The target was immunodominant antigen B from Staphylococcus.

Target sequence: MNKIAKTFVAGSIVFGTALGISVSDEGVSHSEAQAATTPYYQYEGNAGNDPSFLLNEQFKNGIKYGKVTFNGVNVSARTVEGGKTTQKYDQTFSDYSKDDNIASNVNFSIKGNLTYEQVKDAYGKDLSKIKTPDKQPKGTGVYAYQSQNNGPTVFFEMKDGQVNEVNIGYGGYGG

Starting minibinder: SASGKKLSLAQFLQFILKKFGFPPDFIGIEKDDDDDDDDDDDDDDADKAVAKLIDALYKAYLAS

A model of the two together, with the target as the first chain:
Amino acid sequence: MNKIAKTFVAGSIVFGTALGISVSDEGVSHSEAQAATTPYYQYEGNAGNDPSFLLNEQFKNGIKYGKVTFNGVNVSARTVEGGKTTQKYDQTFSDYSKDDNIASNVNFSIKGNLTYEQVKDAYGKDLSKIKTPDKQPKGTGVYAYQSQNNGPTVFFEMKDGQVNEVNIGYGGYGG
Amino acid sequence: SASGKKLSLAQFLQFILKKFGFPPDFIGIEKDDDDDDDDDDDDDDADKAVAKLIDALYKAYLAS
């Protein structure tokens, strides 16, 4: 989205929000995406206790091509009607469909040690810090990896140089 | 959701992108904060507006 279009969209949201719109996770979307594919990276178990897999090149490759599963759930740009939030192990899946075994994103807290320096070393120039109204010190804020192949975005929520939470999933332009 | 659990900022960012159909680059980024040589006057007005909107929405969400 170019800067002119972004300004227009942001202005439209502000206008709509001034009318008292509440945020909710029960939205409905129709998906035209096709069926499941073979994953490039399959994670099993709790993710937050041993988060080092997030630094692994095979994991990054799975993100790049949008072929990652967590405990059998495919993180997918495709959503189906009636998707719900569910928890498996230490992971929260949004827009989860049991029948299709997909979710639009996965979220988990980091209980092990994962630092800003480790993430920056693994992701390099591909790691960006999300802009905020007030500038925050290095290692505090939300950092993102967005793959060039329309794979999911990985958000790393950090405080004082430590990653506290990770979200992996699809926003507006999925797949 | 009506579960009473509040989304984290990372979850909220992903939710907003999906709910409004925004592309991933809708959310502006800061300059690389490893390089303290440069000031941060490369401000994009559109990116600042989006950042303010998201911050206001998240604060309103947390207060709800």

All structures and binding effects described here were predicted by computation, not measured.

The first trial put E30→W and A51→V into the starting binder, and the pair was expected to hurt badly. In a binder loop, E30 had formed a salt bridge with target K131 and hydrogen bonds to the neighbouring backbone. A51, in the second helix, had rested against target K131 and T132. The variant could not be placed reliably, and neither mutation could be blamed alone.

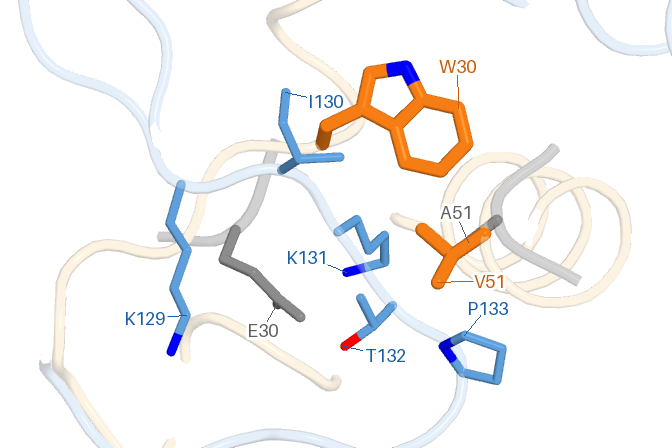
E30→W and A51→V are overlaid on the earlier pose near target K129 to P133, with old side chains gray, new ones orange and target residues blue. In every panel, a dashed line is a polar contact in that particular model; the text goes by what most predictions agree on, which may be fewer bonds.

E30→D was expected to make little difference. The shorter acid kept the backbone hydrogen bond with target K129 but lost the K131 salt bridge and the bond to T132. A new salt bridge between binder D42 and target K3 may have compensated. The starting design remained the incumbent, the best so far.

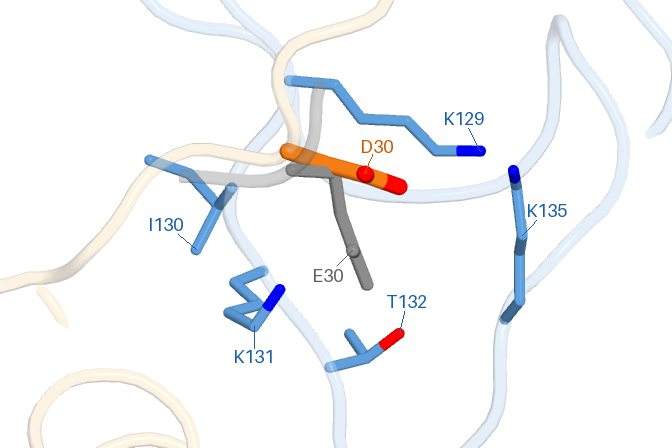
E30→D is shown beside target K129, K131 and T132.

In the binder's first helix, Q14→T was expected to hurt. Glutamine had lain against target N105, F155, N167 and G169, hydrogen bonding to N167 and the G169 backbone. Threonine kept only the N167 bond, probably because it was too short to span the patch.

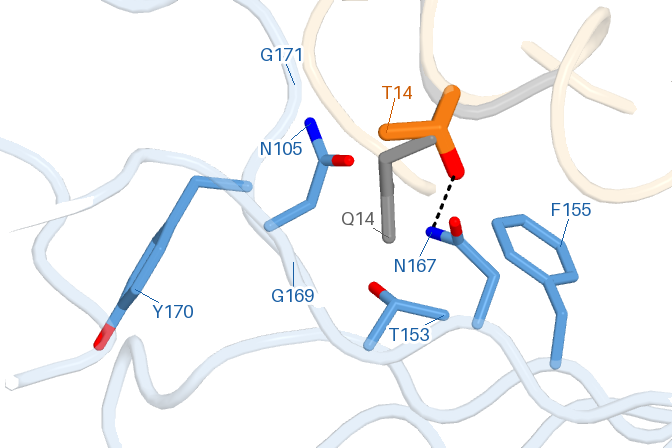
Q14→T appears among target N105, F155, N167 and G169.

Next door, L13→H was expected to hurt severely. Leucine had nestled against target I130, V142 and F155, whereas the histidine variant found no dependable pose. A polar ring probably suited this hydrophobic patch poorly.

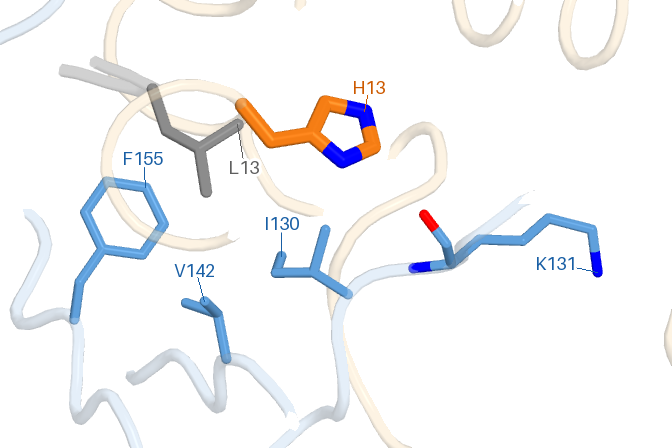
L13→H is overlaid on the earlier pose by target I130, V142 and F155.

The fifth trial combined S8→A with D43→Q and was expected to hurt greatly. Alanine removed the hydroxyl of binder S8, a loop residue that had hydrogen bonded to target E165, while D43 in the second helix had lacked a lasting partner. With no reliable pose and two mutations, the cause stayed open.

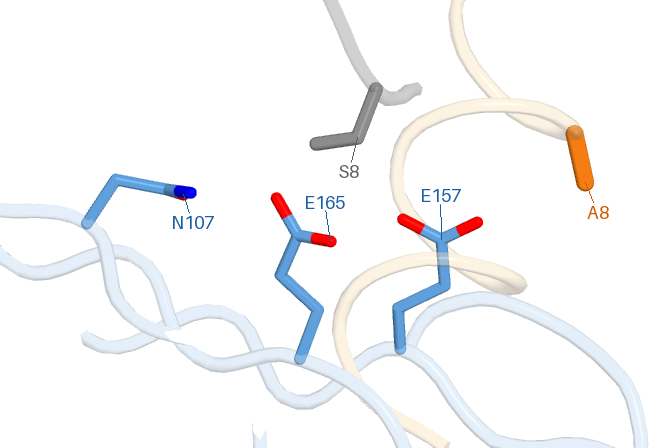
S8→A is overlaid on the earlier pose near target N107, E157 and E165.

E30→F, tried alone, was expected to hurt badly. The acid that had paired with target K131 was gone, and the binder's placement became uncertain. Since aspartate had been tolerated without that salt bridge, the trouble may have been aromatic bulk or lost negative charge beside target K129 and K131.

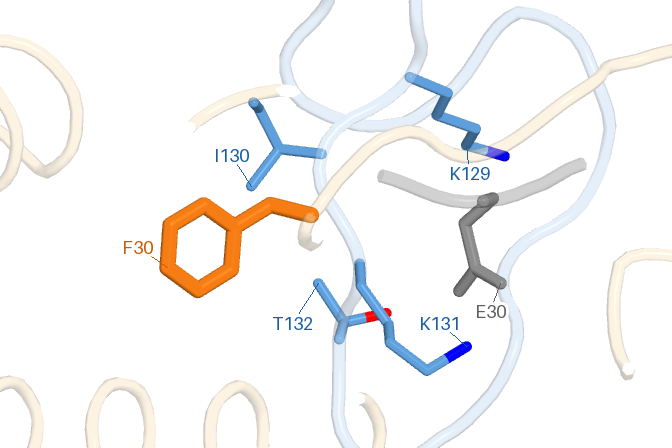
E30→F is overlaid on the earlier pose alongside target K129 to T132.

Together, S1→R and L13→I were expected neither to help nor to hurt, and were not kept. The binder's first residue made no lasting contact either way. Isoleucine lost target I130 but retained V142 and F155, and binder Q14 gained a hydrogen bond to the target G171 backbone. Position 13 apparently accepted another aliphatic shape.

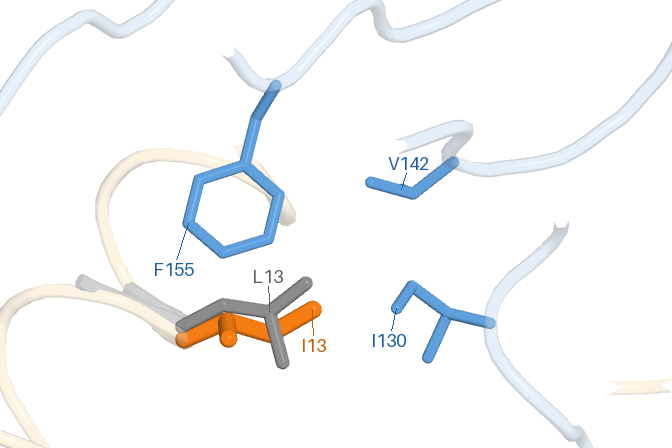
L13→I is shown with target I130, V142 and F155.

The eighth trial, F26→L, was expected to hurt. From its binder loop, phenylalanine had touched target M1, K6 and V9, with a backbone hydrogen bond to K6. Leucine may have covered that surface less well, though its pose was too uncertain to tell.

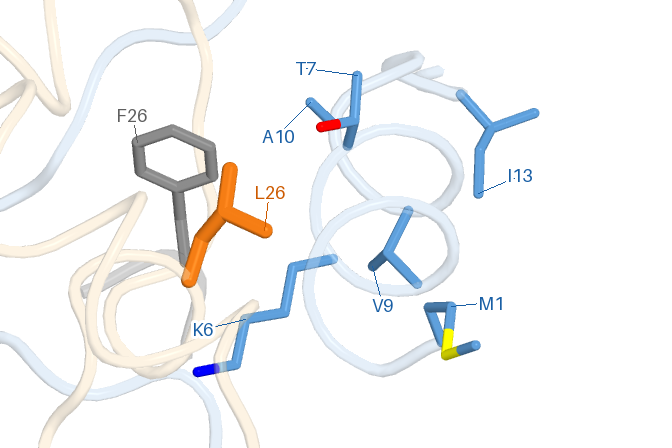
F26→L appears near target M1, K6 and V9.

Pairing E30→M with L57→F was expected to hurt greatly. Methionine could not form the salt bridge with target K131, while L57 in the binder's second helix had only grazed target I13. No trustworthy pose emerged. The result fitted a preference for an acid at position 30, although the second mutation could have contributed.

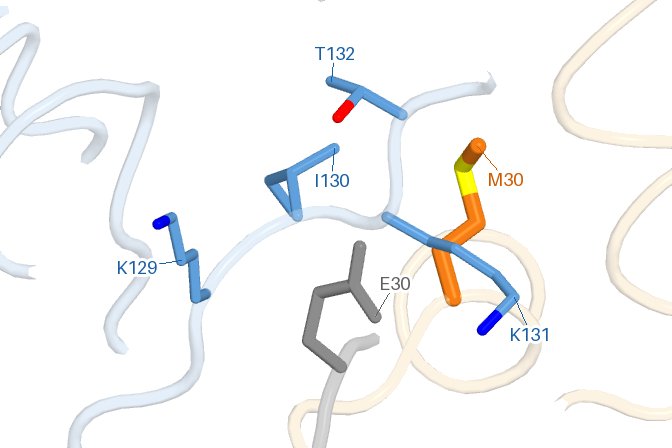
E30→M is overlaid on the earlier pose beside target K129 to T132.

Near the binder's N terminus, A2→I was expected to help. Alanine had made no stable contact, but isoleucine reached target T85, and binder S8 now also leaned against target E165. The larger hydrophobic side chain plausibly gave this loop a foothold. This variant became the incumbent, and later trials carried I2.

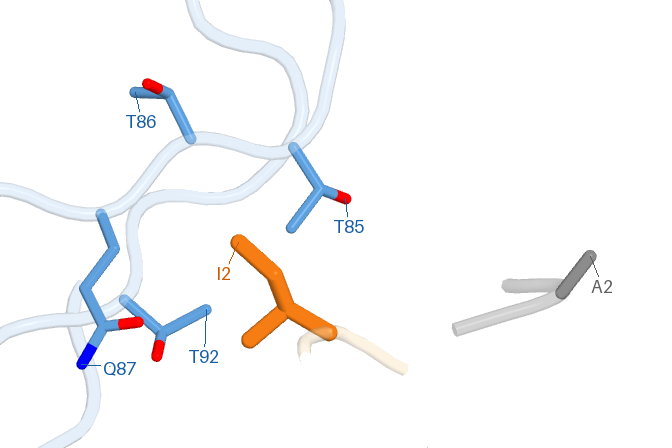
A2→I is shown near target T85, T86, Q87 and T92, with the old binder overlaid on the new pose.

The combination of L9→K and F26→S was expected to hurt severely. In the first helix, lysine preserved leucine's contact with target V142 and its backbone hydrogen bond to E157. Serine lost phenylalanine's by now faint contacts with target M1, K6 and V9, while binder K18 gained a hydrogen bond to target T79. These modest shifts did not explain so large a penalty, though charge beside a hydrophobic residue may have mattered.

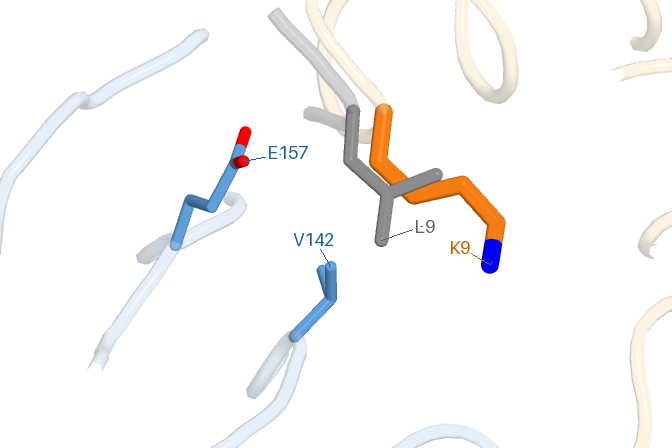
L9→K is shown with target V142 and E157.

In the binder's second helix, D55→L was expected to hurt badly. Aspartate had rested on target P133, and the leucine variant could not be positioned with confidence. That contact alone did not explain the preference for aspartate.

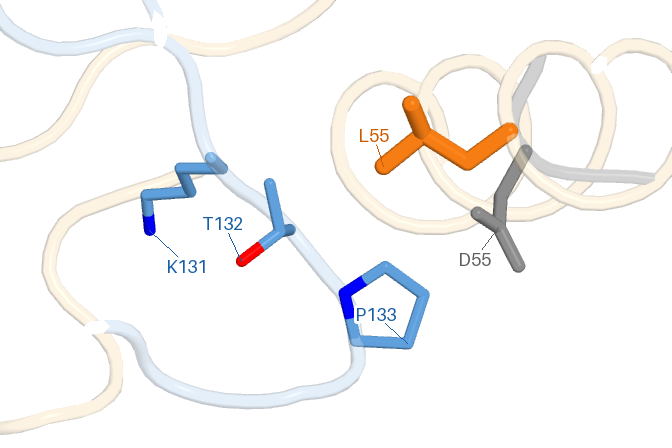
D55→L appears beside target K131, T132 and P133.

The loop mutations K5→R and D34→V were expected to leave binding about the same. Binder K5 had merely brushed target S109, and arginine held no lasting contact. Neither residue at position 34 engaged the target steadily. The incumbent stayed.

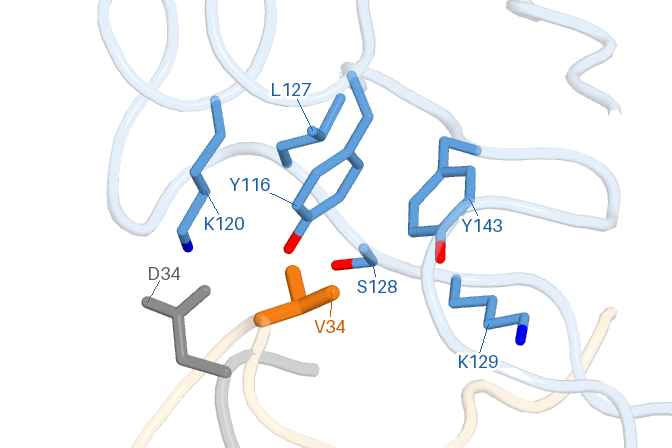
D34→V is shown near target Y116, K120 and K129, with the old binder overlaid on the new pose.

The next trial joined L7→M with P24→F, both in binder loops, and was expected to help. Position 7 made no persistent contact before or after. Proline had touched only target Q146, whereas phenylalanine spread across I130, A144, Q146, T153 and F155, although binder L17 lost contact with target F155. Covering this largely hydrophobic surface was the likelier source of the gain, but neither mutation was tested alone. Both entered the incumbent.

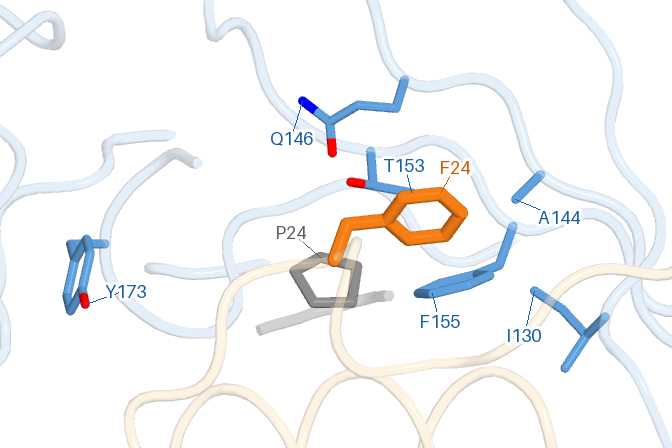
P24→F appears among target I130, A144, Q146, T153 and F155.

Further along that loop, G28→I was expected to hurt greatly. Isoleucine kept the backbone hydrogen bond with target K131 and added packing there, while binder D32 gained bonds to target Y116 and K120. However, binder L9 and Q14 lost their hydrogen bonds to target E157 and G171, respectively, and binder S8 traded packing for a hydrogen bond at target E165. Glycine may have allowed a loop shape that kept the first helix seated.

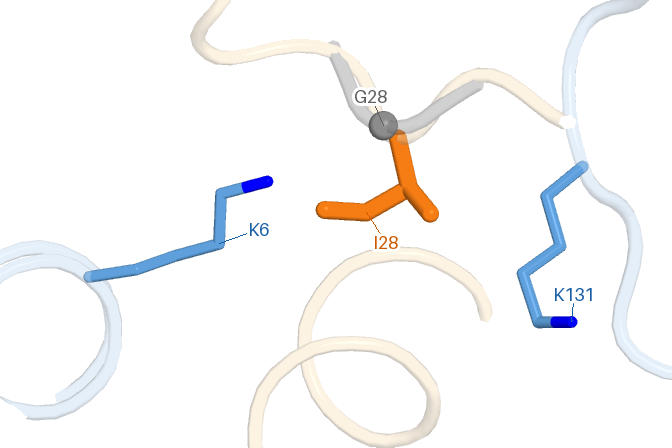
G28→I is shown with target K6 and K131.

F26→L returned alongside L53→M, a pairing expected to hurt severely. Position 26 now lacked stable contacts with either side chain, and methionine in the second helix lost leucine's contact with target A10. Binder S8, L9 and Q14 changed as in the preceding trial. F26→L alone had been unfavorable in the starting design, so the blame could not simply go to L53→M.

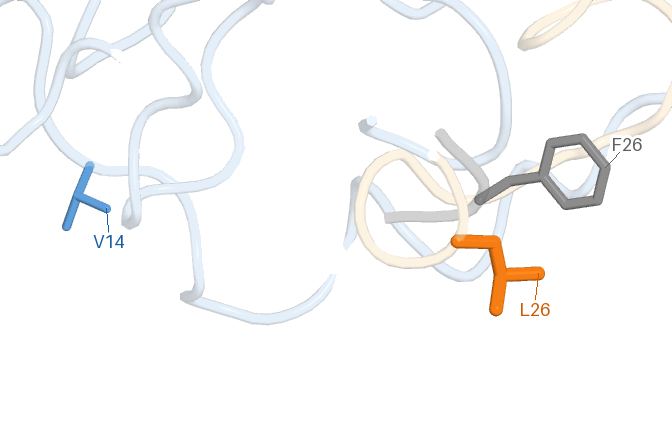
F26→L is shown with target V14.

The best design overall carried A2→I, L7→M and P24→F. Together they were expected to help greatly relative to the start, and the interface was predicted with confidence.

Final sequence: SISGKKMSLAQFLQFILKKFGFPFDFIGIEKDDDDDDDDDDDDDDADKAVAKLIDALYKAYLAS

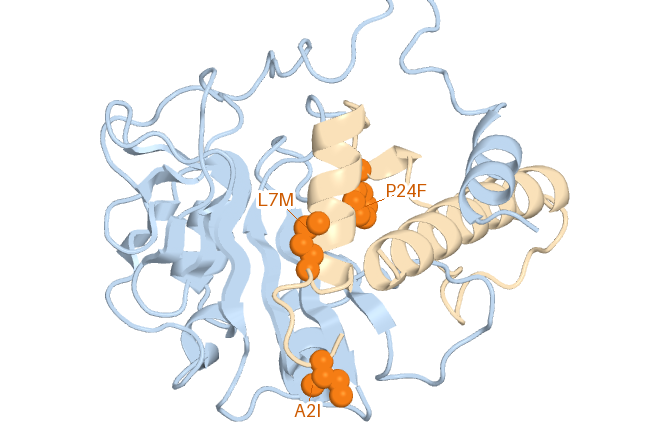
The whole final complex shows the target in pale blue and the binder in pale orange, with A2→I, L7→M and P24→F as orange spheres.

The predictions favored a binder that covered the target's hydrophobic surface around I130, V142 and F155, using leucine at 9, leucine or isoleucine at 13, and probably phenylalanine at 24. Beside that patch, they favored the long, polar Q14 for reaching target N167 and the nearby backbone. Along target K129 and K131, they preferred backbone pairing through a glycine at binder position 28 and an acid at 30. At the edges, isoleucine suited position 2 and aspartate suited 55.

The predictions argued against histidine at 13, a short side chain at 14, bulk at 28, large nonpolar residues at 30, and leucine at 26 or 55. On weaker evidence from paired mutations, they also favored leaving binder S8, L9 and L53 alone.